Changing a minibinder against a bacterial YbaK domain protein

A phenylalanine set in a loop is the landmark of this site on a bacterial YbaK/aminoacyl-tRNA synthetase-associated domain-containing protein. A helical valine lies nearby, and the loop runs on through glycine into a polar stretch. The structures here are predicted, and every verdict on binding is computed from their interfaces rather than measured.

Target: MKTLVMETESKKPILVLMHGDCEVSTRQLARLMGVKHITPCEVEVAQKHTGYQVGGISPFGTRRQMPVYAESSLFQLSRIYINGGKRGFLVEIDPNNLREVLNVTEVEVALQASP

Starting binder: MTEAEKERKRTVIGLFKLIIKNYEDILRDDPMVSEENAALDRKTIRQSKRKVKELQAILEANA

In silico complex, binder last:
Amino acid sequence: MKTLVMETESKKPILVLMHGDCEVSTRQLARLMGVKHITPCEVEVAQKHTGYQVGGISPFGTRRQMPVYAESSLFQLSRIYINGGKRGFLVEIDPNNLREVLNVTEVEVALQASP
Amino acid sequence: MTEAEKERKRTVIGLFKLIIKNYEDILRDDPMVSEENAALDRKTIRQSKRKVKELQAILEANA
């Protein structure tokens, strides 16, 4: 699982939780949110919002609290690996524990990565 | 309660404790936190502490 920092056209930051091998449909996500467009944050912006470094971003205890959108198919898995706040530091959890710790909005925005 | 269920609850407790620690550090050390964000962080700390107590009580009851 990967944690992505994205922003709306008005620069409001959000977190998106996605399968490591999938991309986010930014058009679908923007439609679901009722905003004009969603784009990835630049590296420096993502690090400022989260307090983590890119490649080690955890959704837990981010410096700025942001809305969290989670791909709903993540919850079909029995176990997921989430970054604990450093590159290479992964925590294994049951996806239902993710719901217990974070207030997530579940969305269907996964795109299969192109070969 | 199975051992696997107990271990998952210990993991969740650890995550809440991490969240509590991070926001307590921010409130203590970061002068740039707005009052709105500070209030949100304090609420998150309060709620997370309550969850830790609830989960710890469940684990004790099933020890």
């Amino acid at each position: 699982m990967k944690t992505l920092v994205m922003e709306t056209e008005s620069k409001k930051p959000i977190l998106v939780l996605m399968h490591g091998d999938c991309e986010v449909s930014t058009r679908q996500l923007a439609r679901l949110m009722g905003v004009k467009h969603i784009t990835p944050c630049e590296v420096e912006v993502a690090q400022k919002h989260t307090g983590y470094q890119v490649g080690g971003i955890s959704p837990f205890g981010t410096r700025r609290q942001m809305p969290v959108y989670a791909e709903s198919s993540l919850f079909q898995l029995s176990r997921i690996y989430i970054n604990g706040g450093k590159r290479g530091f992964l925590v294994e959890i049951d996806p239902n524990n993710l719901r217990e710790v974070l207030n997530v909005t579940e969305v269907e925005v996964a795109l299969q990565a192109s070969p | 309660m199975t051992e696997a269920e107990k271990e998952r609850k210990r993991t969740v407790i650890g995550l809440f404790k991490l969240i509590i620690k991070n926001y307590e550090d921010i409130l203590r050390d970061d002068p740039m936190v707005s009052e709105e964000n500070a209030a949100l962080d304090r609420k998150t700390i309060r709620q997370s502490k309550r969850k830790v107590k609830e989960l710890q009580a469940i684990l004790e009851a099933n020890a």

The 63-residue binder lays its first helix across the site, with Leu15, Phe16 and Ile19 covering the patch formed by target Phe60 and Val101. Its connecting loop reaches target Arg63, and its second helix meets target Gln65. All binder residues discussed are numbered below 50, and all target residues above it. Each candidate is made from the reference, the best design so far, and compared with it.

The first candidate is N22G. Binder Asn22 hydrogen-bonds to target Tyr52 and the backbone of Gly61. The change is predicted to be very harmful, and the binder can no longer be placed with confidence. Glycine probably leaves a gap against the target loop while also loosening the helix.

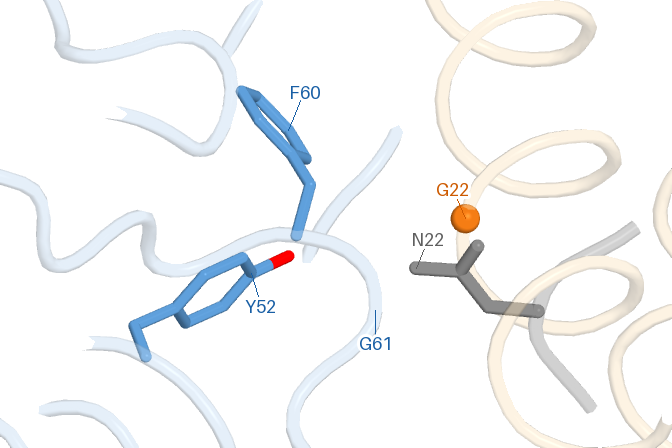
N22G beside target Tyr52, Phe60 and Gly61, with the old side chain gray, the new one orange and target residues blue. The close-ups each come from a single predicted structure, whose polar contacts are dashed; the text counts only contacts that most of the models share.

L15Q replaces a leucine that rests on target Phe60 and Val101. This is predicted to be severely harmful. No reliable pose emerges, likely because a polar amide is costly to bury against that greasy surface.

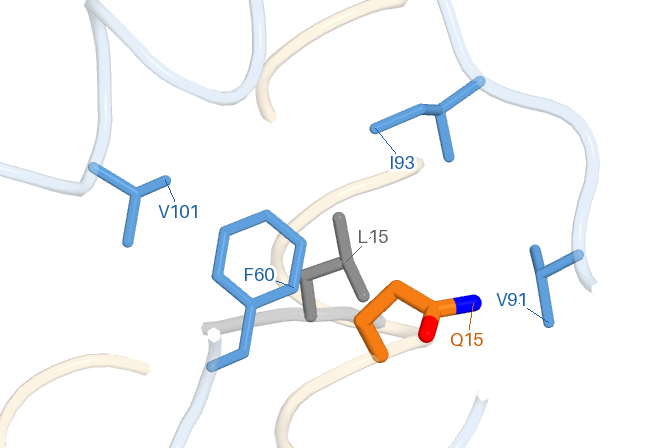
L15Q with target Phe60, Val91, Ile93 and Val101.

M32E+D41H alters a loop methionine with no lasting target contact and a second-helix aspartate that hydrogen-bonds to target Gln65. The pair is predicted to be helpful and becomes the reference. His41 keeps that bond, lies against Gln65 and bonds to the Arg63 backbone, while the backbone of binder Leu40 also engages Gln65. Glu32 only grazes Arg63. The contacts point toward the histidine, but neither change is tested alone.

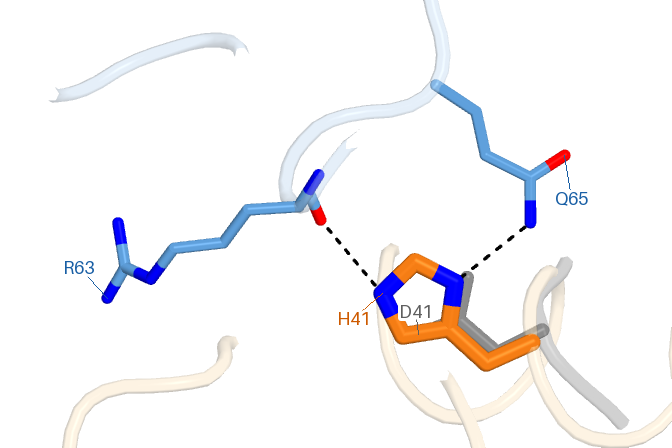
D41H with target Arg63 and Gln65.

G14S adds a small side chain at a first-helix position that makes no steady contact with the target. It is predicted to be harmless, with no clear gain, and is not kept. Serine finds no partner either, which probably explains the indifference.

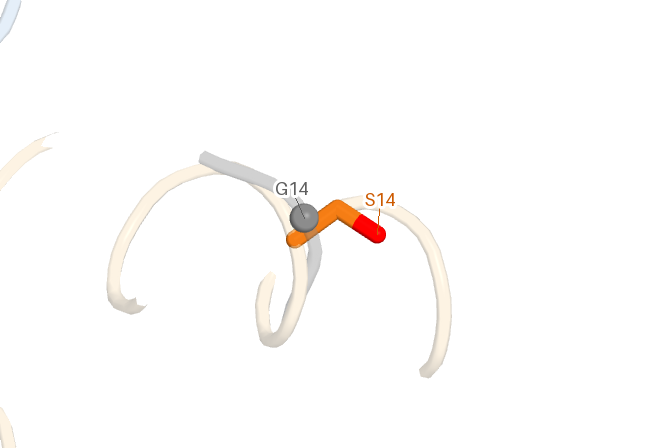
G14S, with no target residue near enough to draw.

In T11I+Y23Q, the threonine skims target Val91, Glu92 and Ile93, while the tyrosine lies across Gly61, Thr62 and Gln65 and bonds to the Thr62 backbone. Together the changes are predicted to be very harmful. Ile11 remains peripheral, Gln23 hardly reaches the loop, and Leu40 loses its backbone bond, although Ile19 and Asn22 settle onto Gly61. Poorer coverage at position 23 is a plausible cause, but T11I may contribute.

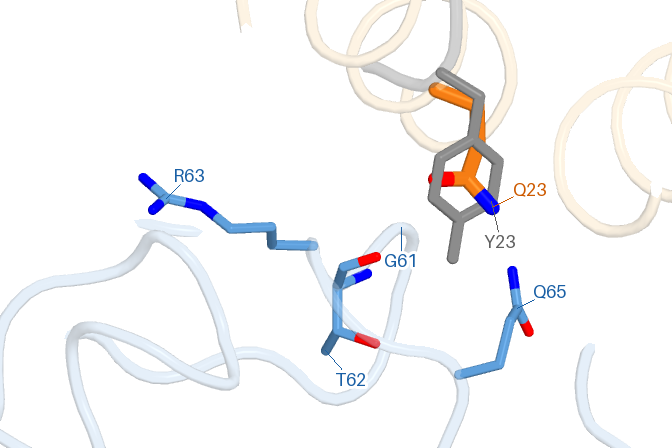
Y23Q with target Gly61, Thr62, Arg63 and Gln65.

Y23E changes that same loop-covering tyrosine alone. The result is predicted to be harmless, and the reference stays. Glu23 retains packing only on target Gly61, and the second helix loses some of its hold on Gln65. Meanwhile binder Arg8 forms a salt bridge with Glu100, and Leu18 meets Phe60 and Gly84. The ring is therefore dispensable here, perhaps because these gains compensate, or because an acid suits a loop bearing arginines.

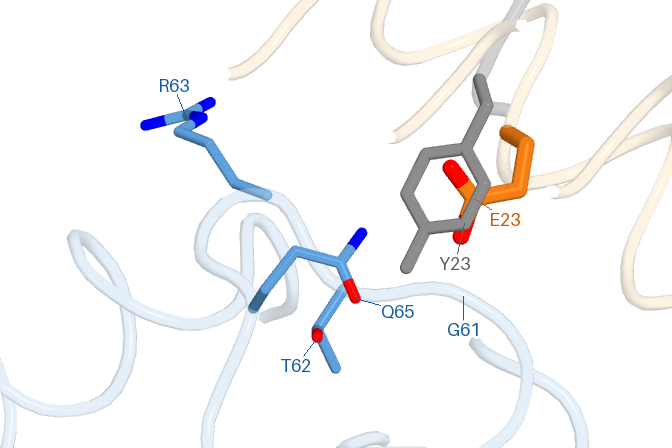
Y23E with target Gly61, Thr62, Arg63 and Gln65.

R8Y+Y23Q pairs glutamine at that position with replacement of an arginine that lightly touches target Asp94 and Asn97. The combination is predicted to be strongly harmful. There is no trustworthy pose to inspect. Suspicion falls on Gln23, now shared by two poor candidates, though neither isolates it.

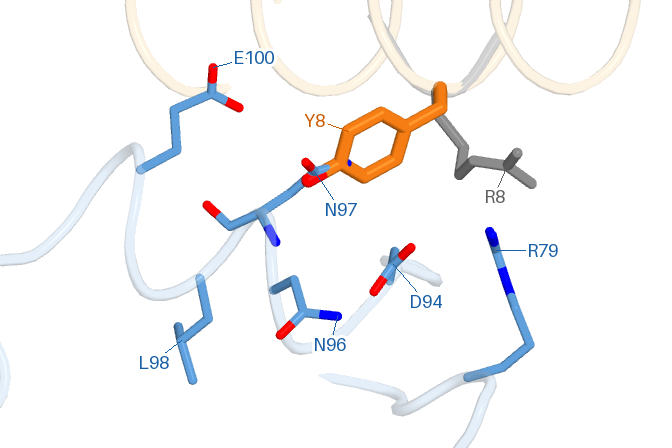
R8Y, laid onto the earlier design's pose, with target Arg79, Asp94, Asn96, Asn97, Leu98 and Glu100.

R8N puts a short amide in place of the same loosely engaged arginine. This change is predicted to be helpful and is carried forward. Asn8 hydrogen-bonds to target Asn97. A short side chain probably makes that bond with less loss of freedom than a long, mobile one would.

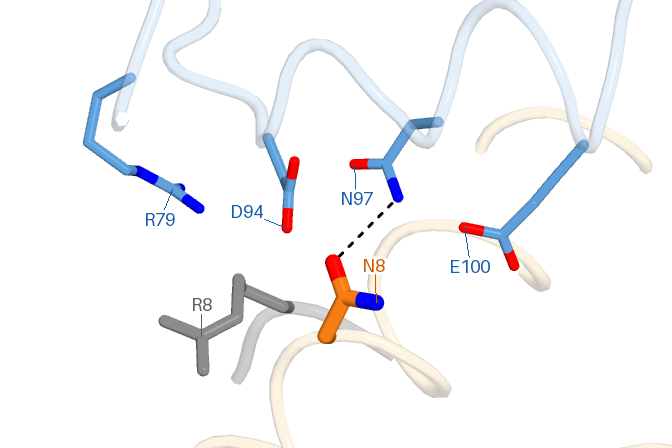
R8N with target Arg79, Asp94, Asn97 and Glu100.

I19W+D30W replaces an isoleucine resting on target Phe60 and an aspartate salt-bridged to Arg63. The two tryptophans are predicted to be very harmful. Trp19 reaches Phe60, Val101 and Leu102, and Trp30 leans on Arg63, but the salt bridge is gone, as are the hydrogen bonds from binder Asn22 and Tyr23. The added bulk may shift the helix away from its polar partners even as packing spreads.

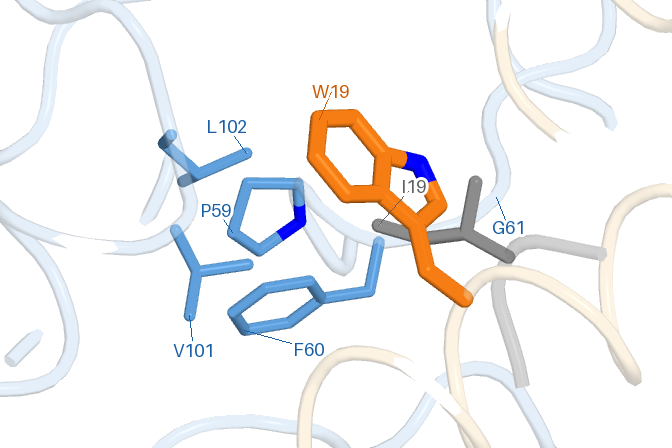
I19W with target Pro59, Phe60, Gly61, Val101 and Leu102.

I19R+N22L changes the isoleucine on target Phe60 along with the asparagine bonded to Tyr52 and Gly61. Predicted to be helpful, this pair gives the new reference. Arg19 hydrogen-bonds to the Phe60 backbone, and Leu22 covers Phe60 and Gly61. Along the helix, Asn8 bonds to Glu100, Val12 packs against it and Leu15 reaches Ile93, though Tyr23 loses its bond to Thr62. The two positions seem to trade polar and nonpolar roles, and the credit cannot be divided. Asn22's bonds are evidently replaceable in this setting, where leucine fills space that glycine could not.

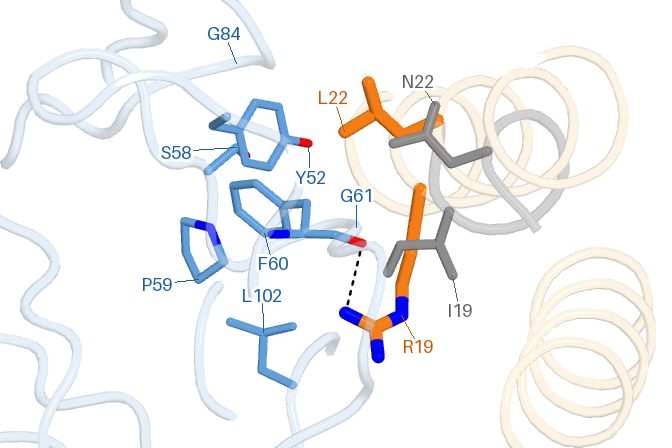
I19R+N22L with target Tyr52, Ser58, Pro59, Phe60, Gly61, Gly84 and Leu102.

R19I+H41S exchanges the arginine bonded to target Phe60 and the histidine that now engages Gln65 and the backbone of Thr62 and Arg63. The outcome is predicted to be harmful. Ile19 sits against Phe60 and Val101, Ser41 scarcely reaches Gln65, and Glu32 gains a salt bridge to Arg63. Both changes give up bonds to the target backbone, so either could be responsible.

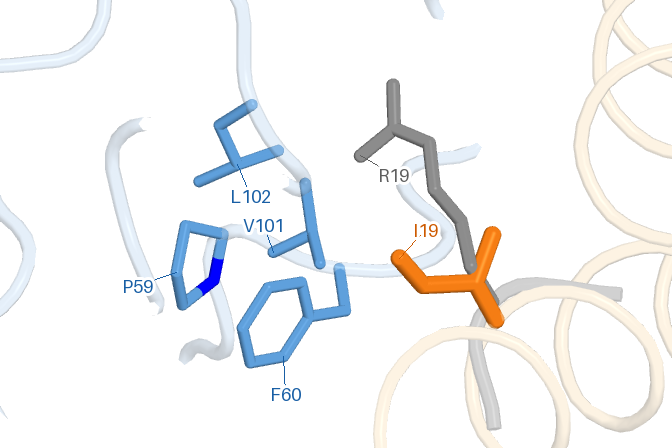
R19I with target Pro59, Phe60, Val101 and Leu102.

V33W enlarges a binder loop residue that just brushes target Arg63. It is predicted to be harmful. Trp33 finds no steady partner, and packing is lost between Glu32 and Arg63, Asn37 and Arg64, and Leu18 and Phe60. The large ring may reshape the binder's loop and unsettle its neighbours.

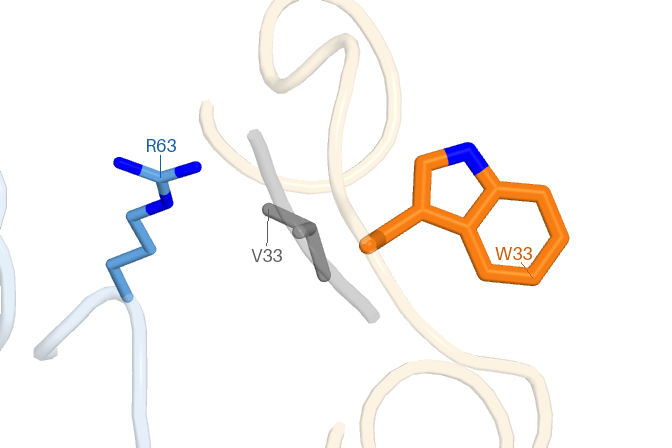
V33W with target Arg63.

F16W+I26L changes the phenylalanine on target Val101 and the isoleucine on Thr62 and Arg63. These substitutions are predicted to be harmful together. Trp16 still meets only Val101, Leu26 keeps only Arg63, and the bonds from Arg19 to Phe60 and Asn8 to Glu100 disappear. A different shape at either position may alter how the helix sits.

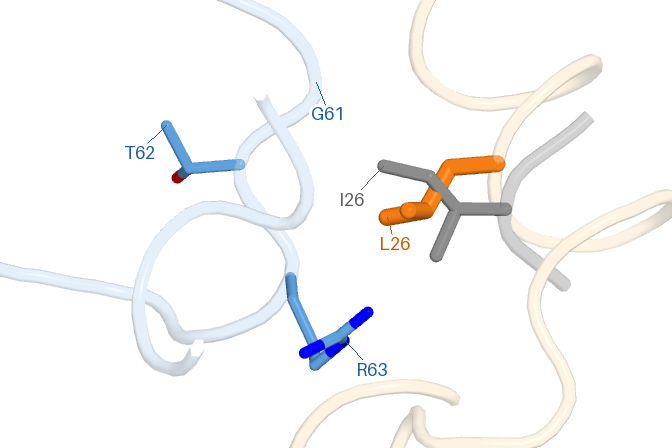
I26L with target Gly61, Thr62 and Arg63.

In L15F+Y23K, the leucine lies among target Phe60, Ile93 and Val101, and the tyrosine against Gly61 and Gln65. The effect is predicted to be very harmful. Phe15 adds contact with Val91, but Lys23 only skims the loop, and hydrogen bonds from Leu40 and His41 to Gln65 and from Asn8 to Glu100 are lost. Crowding at position 15 or a positive charge near the target's arginines could each contribute.

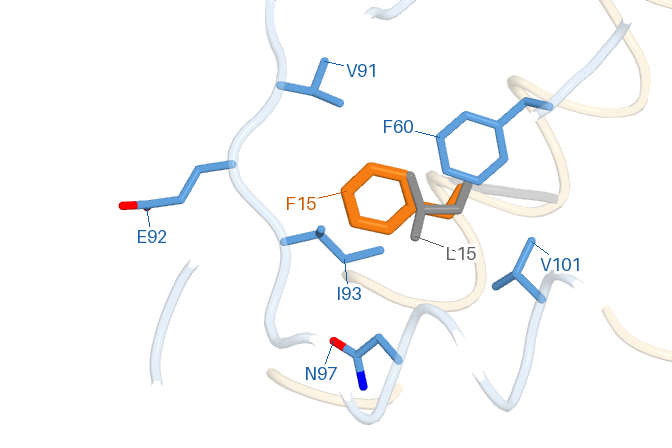
L15F with target Phe60, Val91, Glu92, Ile93, Asn97 and Val101.

L15W+R19L replaces that same leucine and the arginine bonded to the target Phe60 backbone. This candidate's changes are predicted to be harmful. Trp15 touches Val91, Ile93 and Val101 but leaves Phe60, as does binder Leu18. Leu19 lies against Phe60, yet its side chain cannot donate a hydrogen bond. A poorer fit around the phenylalanine is the likely cost.

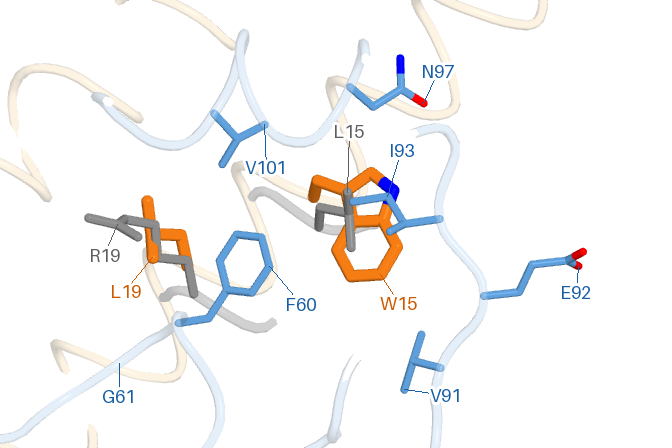
L15W+R19L with target Phe60, Gly61, Val91, Glu92, Ile93, Asn97 and Val101.

L40F changes a second-helix leucine that rests on target Gln65 and bonds to it through its own backbone. Phenylalanine here is predicted to be harmful. It still touches Gln65, but the backbone bond goes, along with His41's bond and Tyr23's packing to that glutamine. The ring probably disturbs an arrangement that several binder residues share.

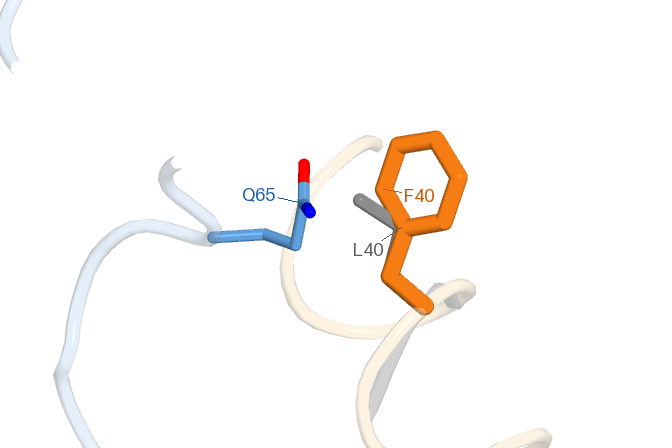
L40F with target Gln65.

The best design is thus R8N+I19R+N22L+M32E+D41H, which is predicted to be far better than the start and has a confidently modelled interface.

Final binder: MTEAEKENKRTVIGLFKLRIKLYEDILRDDPEVSEENAALHRKTIRQSKRKVKELQAILEANA

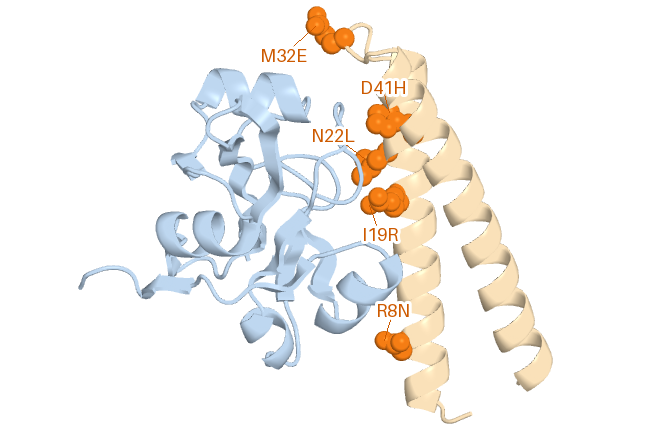
The final complex, with the target pale blue, the binder pale orange and side chains that differ from the start as orange spheres.

The predictions favor a binder that covers target Phe60, Ile93 and Val101 with a well-fitted hydrophobic face. Leu15 has the clearest support, with Phe16, Leu18 and Leu22 around it. They also favor hydrogen bonds to the target loop's backbone, supplied by Arg19 and His41, though each arrived with a partner change. At one end, a short amide at binder position 8 suits target Asn97. At the other, Ile26 and the acidic Asp30 meet target Arg63, while Leu40 and His41 hold Gln65. Position 23 accepts tyrosine or glutamate, and position 14 glycine or serine.

They disfavor glycine at binder position 22, glutamine at 15 and large rings at 33 or 40. On the weaker evidence of paired changes, they also discourage glutamine or lysine at 23 and added aromatic bulk at 15, 16, 19 or 30, where extra size repeatedly comes with lost hydrogen bonds.